# Variants of a minibinder against a DUF86 domain-containing protein

Target, a DUF86 domain-containing protein from a Candidatus Bathyarchaeota archaeon: MKDIIETIDLSIKLLNEAFQNLKDKKFLEFKLWRVASELEYAALALSLLNDLIDFNPNINNDFQVKSIEEALIKAQNLLKEALTFINEDPKATYEKIKQTIKLIKKTKMLV

Starting design, a 90-residue minibinder: SKVQKLKAAIRKRMALVNELVGMVKELVGSGEDELINEMLAFLQKVKAQIIMQINQILKKIGYPDKGLSALLKKAKQQQKDVNALVKKVQ

Predicted starting complex, target first:
Amino acid sequence: MKDIIETIDLSIKLLNEAFQNLKDKKFLEFKLWRVASELEYAALALSLLNDLIDFNPNINNDFQVKSIEEALIKAQNLLKEALTFINEDPKATYEKIKQTIKLIKKTKMLV
Amino acid sequence: SKVQKLKAAIRKRMALVNELVGMVKELVGSGEDELINEMLAFLQKVKAQIIMQINQILKKIGYPDKGLSALLKKAKQQQKDVNALVKKVQ
């Protein structure tokens, strides 16, 4: 569980770094790729630890990213929310991680 | 099934490695040495994570799944390719 918490915290920091460097396209692209990879790791680790492998998260796929800046803020907020549930409701944390991955991948398409 | 979902998750992570390898190759010689070094360090981290997670899954399921064993072989080969890229870029 500590490793999962640290991975989510790191992802929030990486998203903030991306937000502070919007003009550096290659830096932004790499930070988004790294966040997606870190969150895929955390999601799989959480699913193995809490037996969520068969759980179908409720993910909204019907959204469009129009602003990279707003998407980065929303991603950070989703991950902060994920941390608040991590001990009490791991299913909610898992859903928010998966939702954030979707948001990041759509944001990457604008870079 | 549980095992197929786990295999799909591992394949997704391995695809991310291939994409980052491509990004590094595009930047070689660009003068972005600090960014390239960060990318290479992350490539090694991700490969270690993938191998560790395949082994964790094999332990959790309790039998030697042939598909996961094949993915482990592929992940170890990717690790060798990443190590070669790191040495070449040095």
């Amino acid at each position: 569980m500590k490793d999962i918490i640290e991975t989510i915290d790191l992802s929030i920091k990486l998203l903030n770094e991306a937000f502070q460097n919007l003009k550096d396209k290659k830096f932004l692209e790499f930070k988004l790729w790294r966040v997606a990879s870190e969150l895929e790791y955390a999601a799989l680790a959480l699913s193995l630890l809490n037996d969520l492998i068969d759980f179908n998260p409720n993910i909204n796929n019907d959204f469009q990213v129009k602003s990279i800046e707003e998407a980065l803020i929303k991603a950070q907020n989703l991950l902060k929310e994920a941390l608040t549930f991590i001990n009490e409701d791991p299913k909610a944390t898992y859903e928010k991680i998966k939702q954030t991955i979707k948001l990041i991948k759509k944001t990457k398409m604008l870079v | 099934s549980k095992v197929q979902k786990l295999k799909a998750a591992i394949r997704k992570r391995m695809a991310l490695v291939n994409e980052l390898v491509g990004m590094v190759k595009e930047l070689v010689g660009s003068g972005e040495d600090e960014l390239i070094n960060e990318m290479l360090a992350f490539l090694q981290k991700v490969k270690a994570q993938i191998i560790m997670q395949i082994n964790q899954i094999l332990k959790k399921i309790g039998y030697p799944d042939k598909g996961l064993s094949a993915l482990l072989k592929k992940a170890k080969q990717q690790q060798k390719d990443v190590n070669a890229l790191v040495k070449k870029v040095q």

The site is a mostly helical face of the target. The aromatic residues F30 and W33 lie toward one end, R34, S37, E38, E40 and Y41 occupy the middle, and L44 and L48 lead to a loop carrying D51, I53 and D54. The binder meets this face with its helices 1 and 2.

All structures and binding outcomes described here are computed predictions, and none comes from an experiment. Each mutant is built on, and compared with, the template: the best design up to that point, initially the starting design.

## Helix 1, from the target loop to W33

The swap L6→Y, near the start of binder helix 1, makes predicted binding stronger. Leucine rests against target L48 and I53, and tyrosine keeps both partners while also reaching L44. In this background the larger ring plausibly covers more of the nonpolar patch where the target's helix meets its loop. Y6 is carried forward into the template.

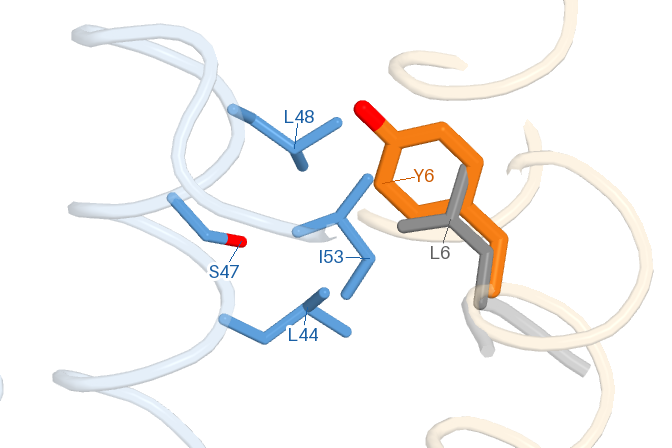
L6→Y beside target L44, S47, L48 and I53, with the old side chain in gray, the new one in orange and the target's residues in blue. Only one of the repeated predictions is pictured each time, with dashes for its possible hydrogen bonds; some don't hold up in repeat predictions, and the text doesn't count them.

With K5→N, one position earlier in helix 1, predicted affinity is about the same. Both side chains touch target I53, and the lysine's salt bridge to target D54 becomes a hydrogen bond from the asparagine. One polar link to the aspartate appears to serve as well as the other. The template keeps K5.

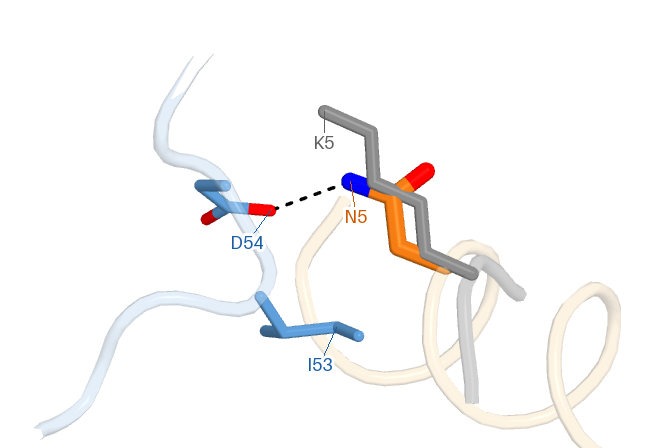
K5→N with target I53 and D54.

Midway along helix 1, L16→W leaves predicted binding essentially unchanged. Leucine contacts target W33 and S37, and tryptophan extends this to A36 and K105. Elsewhere, binder K12 stops packing against target E40, and binder M23 loses target E29. The gains from the bulky ring may be offset by these losses, and the swap is not retained.

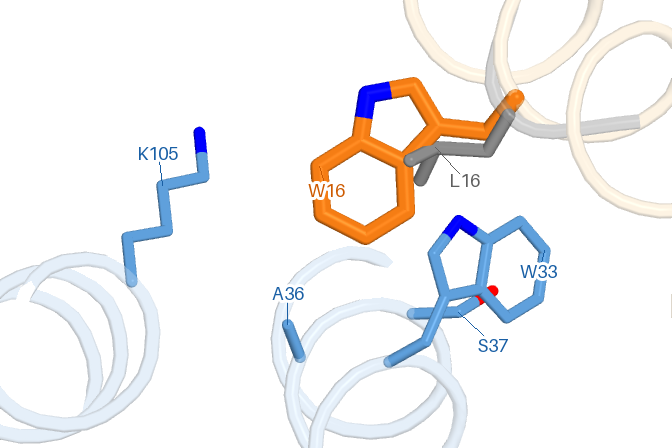
L16→W with target W33, A36, S37 and K105.

When position 6 is changed again, by Y6→H, the modelled interface deteriorates. Tyrosine spans target L44, L48 and I53, whereas histidine reaches only I53. Binder R13 and L16 gain contact with target E40, and binder K12 is no longer close to the like charge of target K105, but these shifts do not make up the difference. A smaller, more polar ring is probably a poor cover for the target's leucines. Y6 stays in the template.

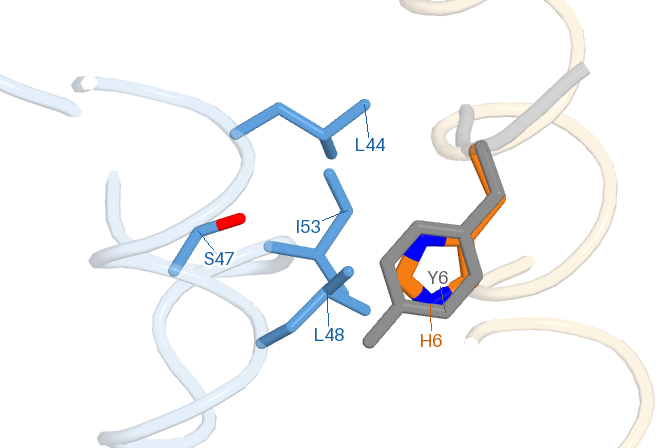
Y6→H with target L44, S47, L48 and I53.

The double mutant L16→A and M23→V, both in helix 1, has higher predicted affinity. Alanine still touches target W33 but gives up S37. Valine has no persistent partner on the target, where methionine lay against E29 and F30, and binder L35 also loses target F27. Since contacts are only lost, they do not explain the gain. Smaller side chains might let the helix settle more comfortably around W33, but neither swap can be credited alone. Both enter the template.

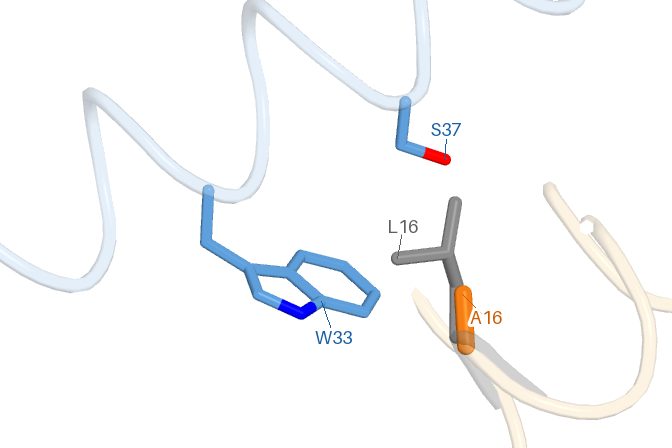
L16→A with target W33 and S37.

## Helix 2 opposite target F30 and R34

In binder helix 2, E38→Q has no appreciable effect on predicted binding. Removing the charge ends a salt bridge with target K31. The glutamine instead lies against target F27, which binder E34 and L35 now touch as well. This looks like an even exchange of an ion pair for extra packing, and the template retains its glutamate.

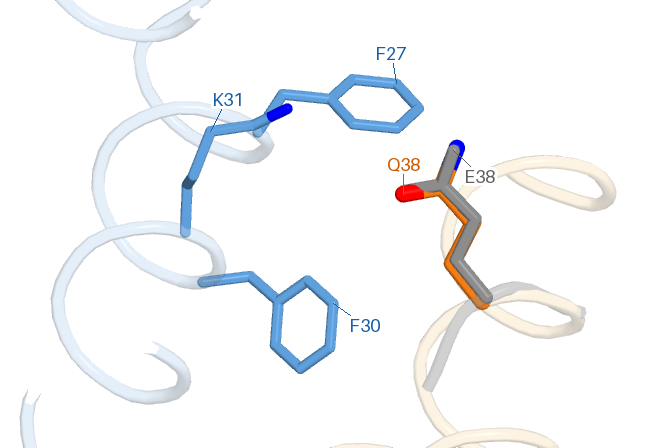
Binder E38→Q with target F27, F30 and K31.

One turn further along helix 2, F42→E improves the modelled interface. Phenylalanine lies against target F30, W33, R34, S37 and E38, a neighbourhood that is partly aromatic and partly charged. Glutamate keeps the contacts with F30, W33 and R34 and adds a salt bridge to R34, although it also sits near the like charge of target E38.

Around it, binder R13 gains a hydrogen bond to target S37, the backbone of binder A16 gains one to target W33, and binder V46 comes into contact with that tryptophan. A likely reading is that a slimmer side chain with a polar tip suits R34 better than a phenyl ring does and lets the neighbouring residues close in. E42 becomes part of the template.

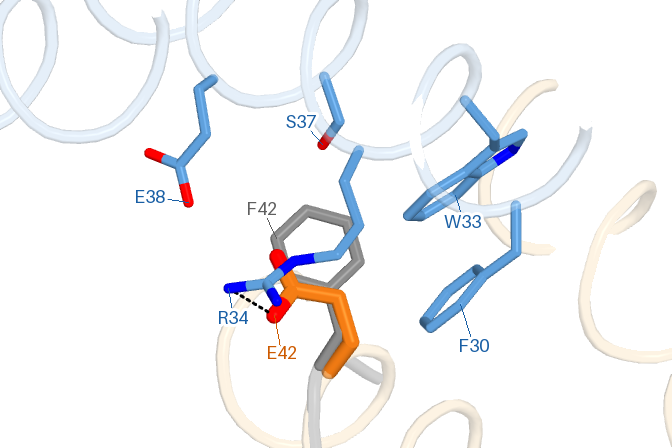
F42→E with target F30, W33, R34, S37 and E38.

## The binder's N terminus and the centre of the site

Predicted affinity holds steady with S1→N, at the binder's N terminus just ahead of helix 1. Serine makes no lasting contact with the target, and asparagine only grazes target D54. The position seems too peripheral for this change to matter, so the template keeps S1.

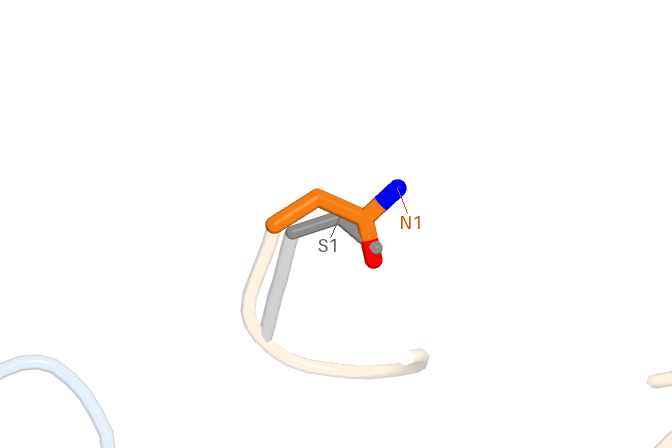
S1→N, with no target residue near enough to be drawn.

The mutant K2→Y, at the beginning of helix 1, matches the template in predicted binding. Lysine forms a salt bridge with target D51 and lies along I53 and D54, while tyrosine touches only I53. That the ion pair can go without evident cost suggests it contributes little, as is common for charges exposed to water. K2 remains.

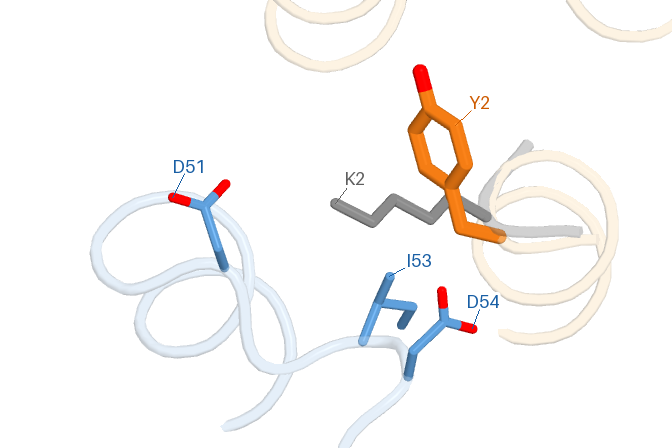
K2→Y with target D51, I53 and D54.

After M39→I in helix 2, the modelled interface is neither better nor worse. The flexible methionine and the branched isoleucine both rest on target F30, which apparently accepts either shape of nonpolar partner. The swap is not carried forward.

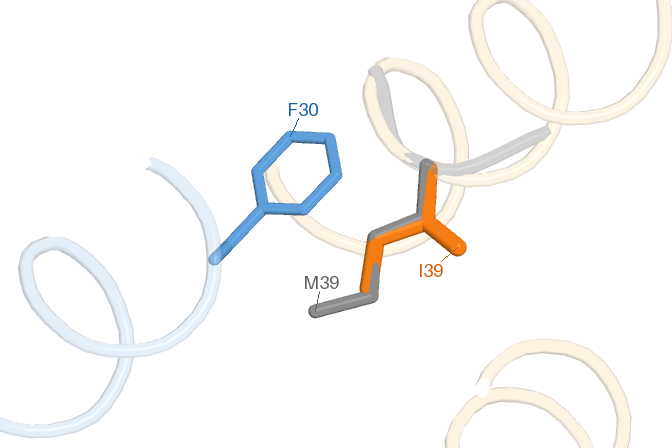
M39→I with target F30.

Combining E42→Q in helix 2 with A70→D in helix 3 leaves predicted affinity about where it was. Glutamine preserves the packing against target F30, W33 and R34. It forms hydrogen bonds to target R34 and E38 in place of the salt bridge with the former and the like-charge approach to the latter. Binder R13 loses a hydrogen bond to target S37, and binder K45 is no longer near the positive charge of R34. Position 70 has no stable target contact as either residue. The changes may roughly cancel, and neither swap is kept.

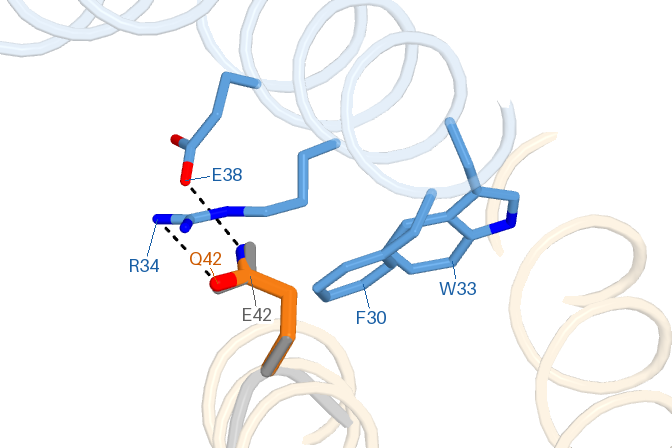
E42→Q with target F30, W33, R34 and E38.

## The nonpolar patches and their rims

Returning position 6 of helix 1 to leucine, Y6→L, makes little difference to predicted binding. Contact with target L44 is lost, while L48 and I53 stay covered. The earlier advantage of tyrosine therefore does not show in this template, which has since changed at positions 16, 23 and 42, and the contacts do not say why. Leucine and tyrosine both reach L48, which histidine does not, so covering that residue may be the more consistent requirement. The template keeps Y6.

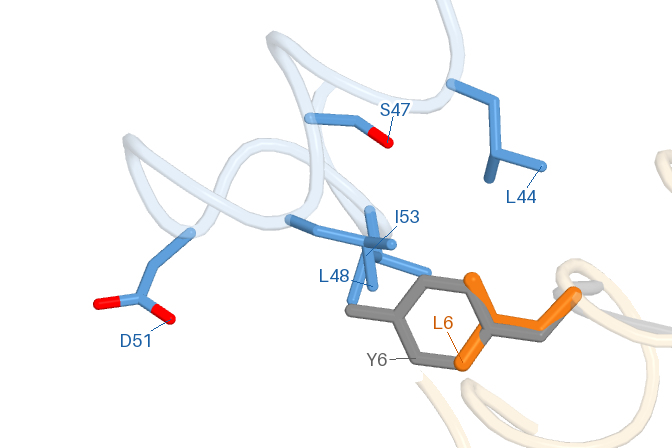
Y6→L with target L44, S47, L48, D51 and I53.

The charge reversal E26→K, late in binder helix 1, gives a predicted affinity similar to the template's. In this background neither the glutamate nor the lysine holds a contact with the target, which probably accounts for the indifference to charge. Binder E26 stays.

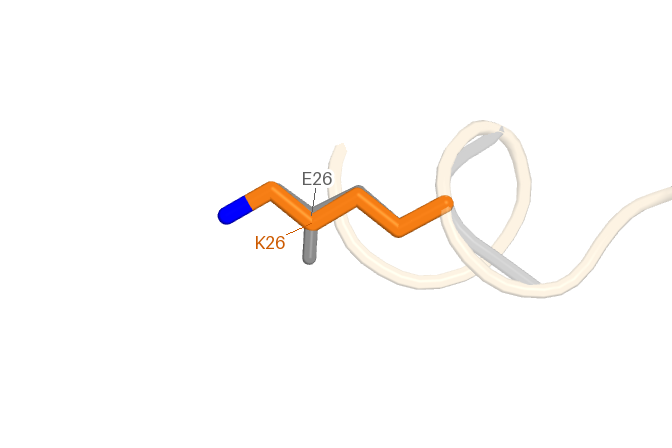
Binder E26→K, with no target residue within drawing range.

With E38→L in binder helix 2, the modelled interface fares about equally well. Here the template's glutamate simply leans on target F30, without a salt bridge, and leucine does likewise. Together with the earlier glutamine mutant, this suggests that the position does not need a negative charge. The template is unchanged.

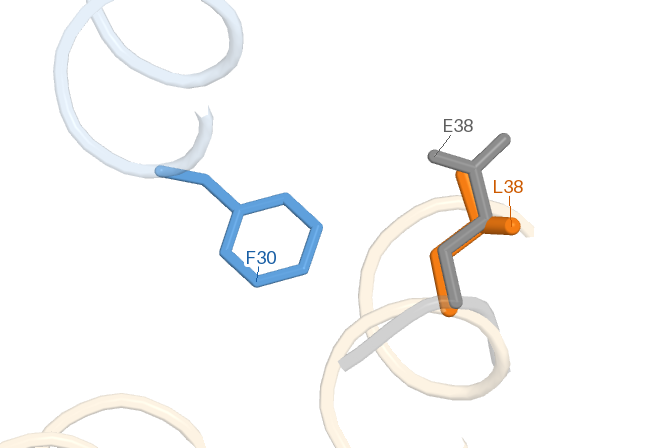
Binder E38→L with target F30.

At the far end of helix 2, K60→I is neutral for predicted binding. Lysine lies against target L48 and donates a hydrogen bond to its backbone. Isoleucine retains the nonpolar contact but has no side-chain donor, so the hydrogen bond appears dispensable when the packing remains. K60 is retained.

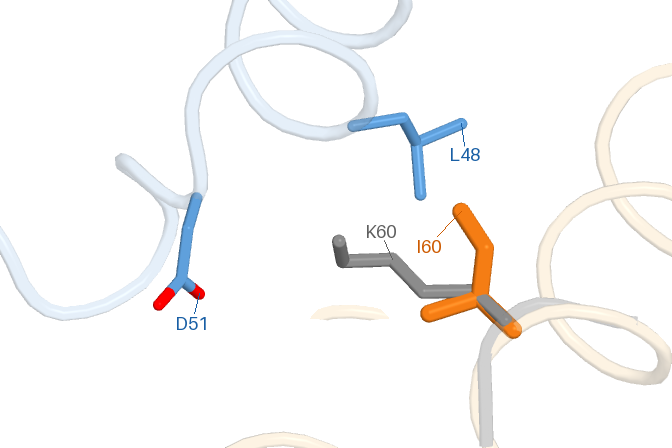
K60→I with target L48 and D51.

## Outlying positions and the contact with target R34

The pair S1→N at the N terminus and A70→K in helix 3 produces no clear shift in predicted affinity. Asparagine again just brushes target D54, where serine has no regular partner, and position 70 stays off the interface as alanine or lysine. Mutants with either charge at position 70 have now proved neutral, as fits a residue outside the site. Neither swap joins the template.

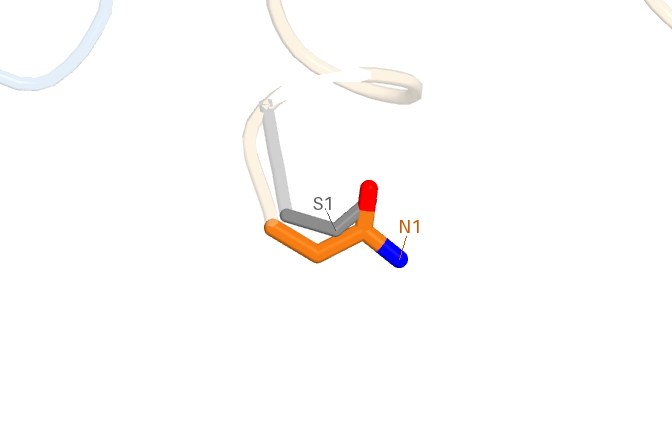
S1→N, which has no target residue close enough to show.

Made on its own, E42→Q in helix 2 leaves predicted binding comparable to the template's. Packing against target F30, W33 and R34 persists, hydrogen bonds to target R34 and E38 replace the charged interactions, and binder R13 again loses a hydrogen bond to target S37. The benefit of replacing F42 thus seems to depend on neither the salt bridge nor that R13 bond in particular, since a neutral amide serves about as well.

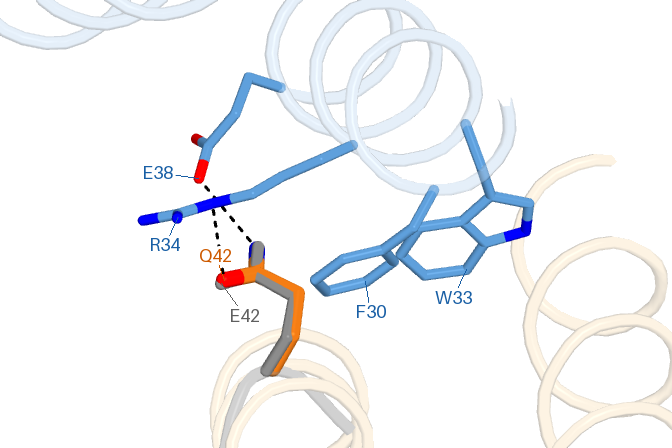
E42→Q beside target F30, W33, R34 and E38.

When E19→R in helix 1 accompanies E42→N in helix 2, predicted affinity is largely unaltered. Arginine gives up the glutamate's salt bridge to target K108 and finds no lasting partner. The shorter asparagine loses target W33 but still touches F30 and R34, with a hydrogen bond to R34 in place of the salt bridge. Meanwhile, binder E38 gains salt bridges to target K31 and R34. These may compensate for the losses, though the effects of the two swaps cannot be separated. Neither is adopted.

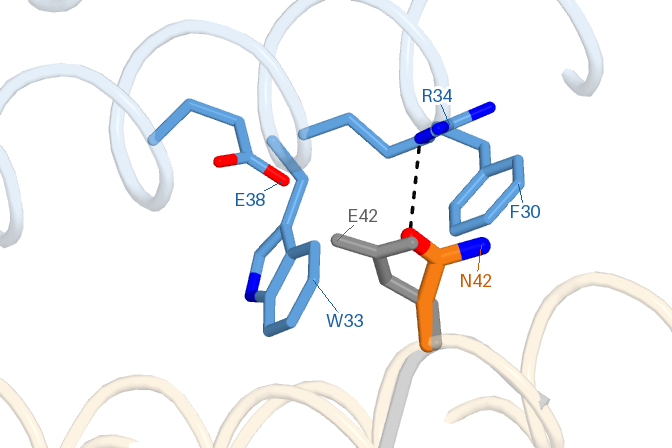
E42→N with target F30, W33, R34 and E38.

## The whole interface

The best design of the series carries L6→Y, L16→A, M23→V and F42→E, and its predicted binding is far stronger than that of the starting design.

Its sequence is: SKVQKYKAAIRKRMAAVNELVGVVKELVGSGEDELINEMLAELQKVKAQIIMQINQILKKIGYPDKGLSALLKKAKQQQKDVNALVKKVQ

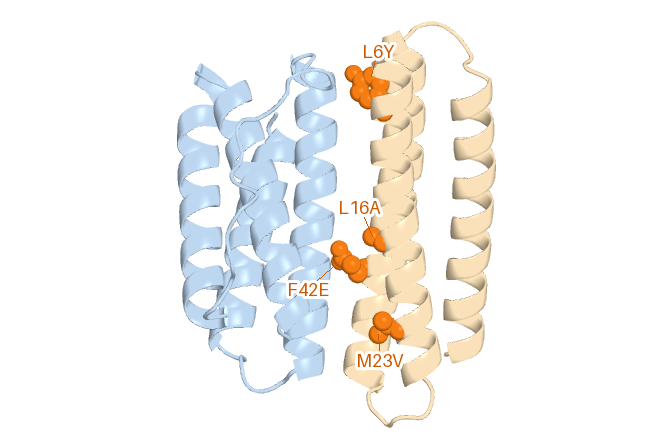
The whole final complex, with the target in pale blue, the binder in pale orange and the side chains that differ from the start as orange spheres.

At the loop end of the site, the predictions favor nonpolar cover for target L44, L48 and I53, supplied by binder Y6, A9 and I57. Position 6 is best given tyrosine, although leucine does as well once the other swaps are present. In the middle, binder R13 and Q53 form hydrogen bonds to target S37 and the backbone of target Y41, respectively. Binder Q49 and M52 rest on Y41, and binder K12 pairs with target E40. These central residues, like A9 and I57, are not varied, so their importance is inferred from the modelled structure alone.

Around target F30 and W33, the favored surface combines nonpolar binder residues L20, L35, M39 and V46 with small side chains at positions 16 and 23, which are supported only as a pair. Position 42 is best served by a polar side chain that can lie against the aromatic residues while bonding to target R34, either glutamate or glutamine. The swaps tried at binder positions 1, 2, 5, 26, 38, 39, 60 and 70 make little predicted difference. What the predictions disfavor is histidine at position 6, phenylalanine at position 42, and the bulkier combination of leucine and methionine at positions 16 and 23.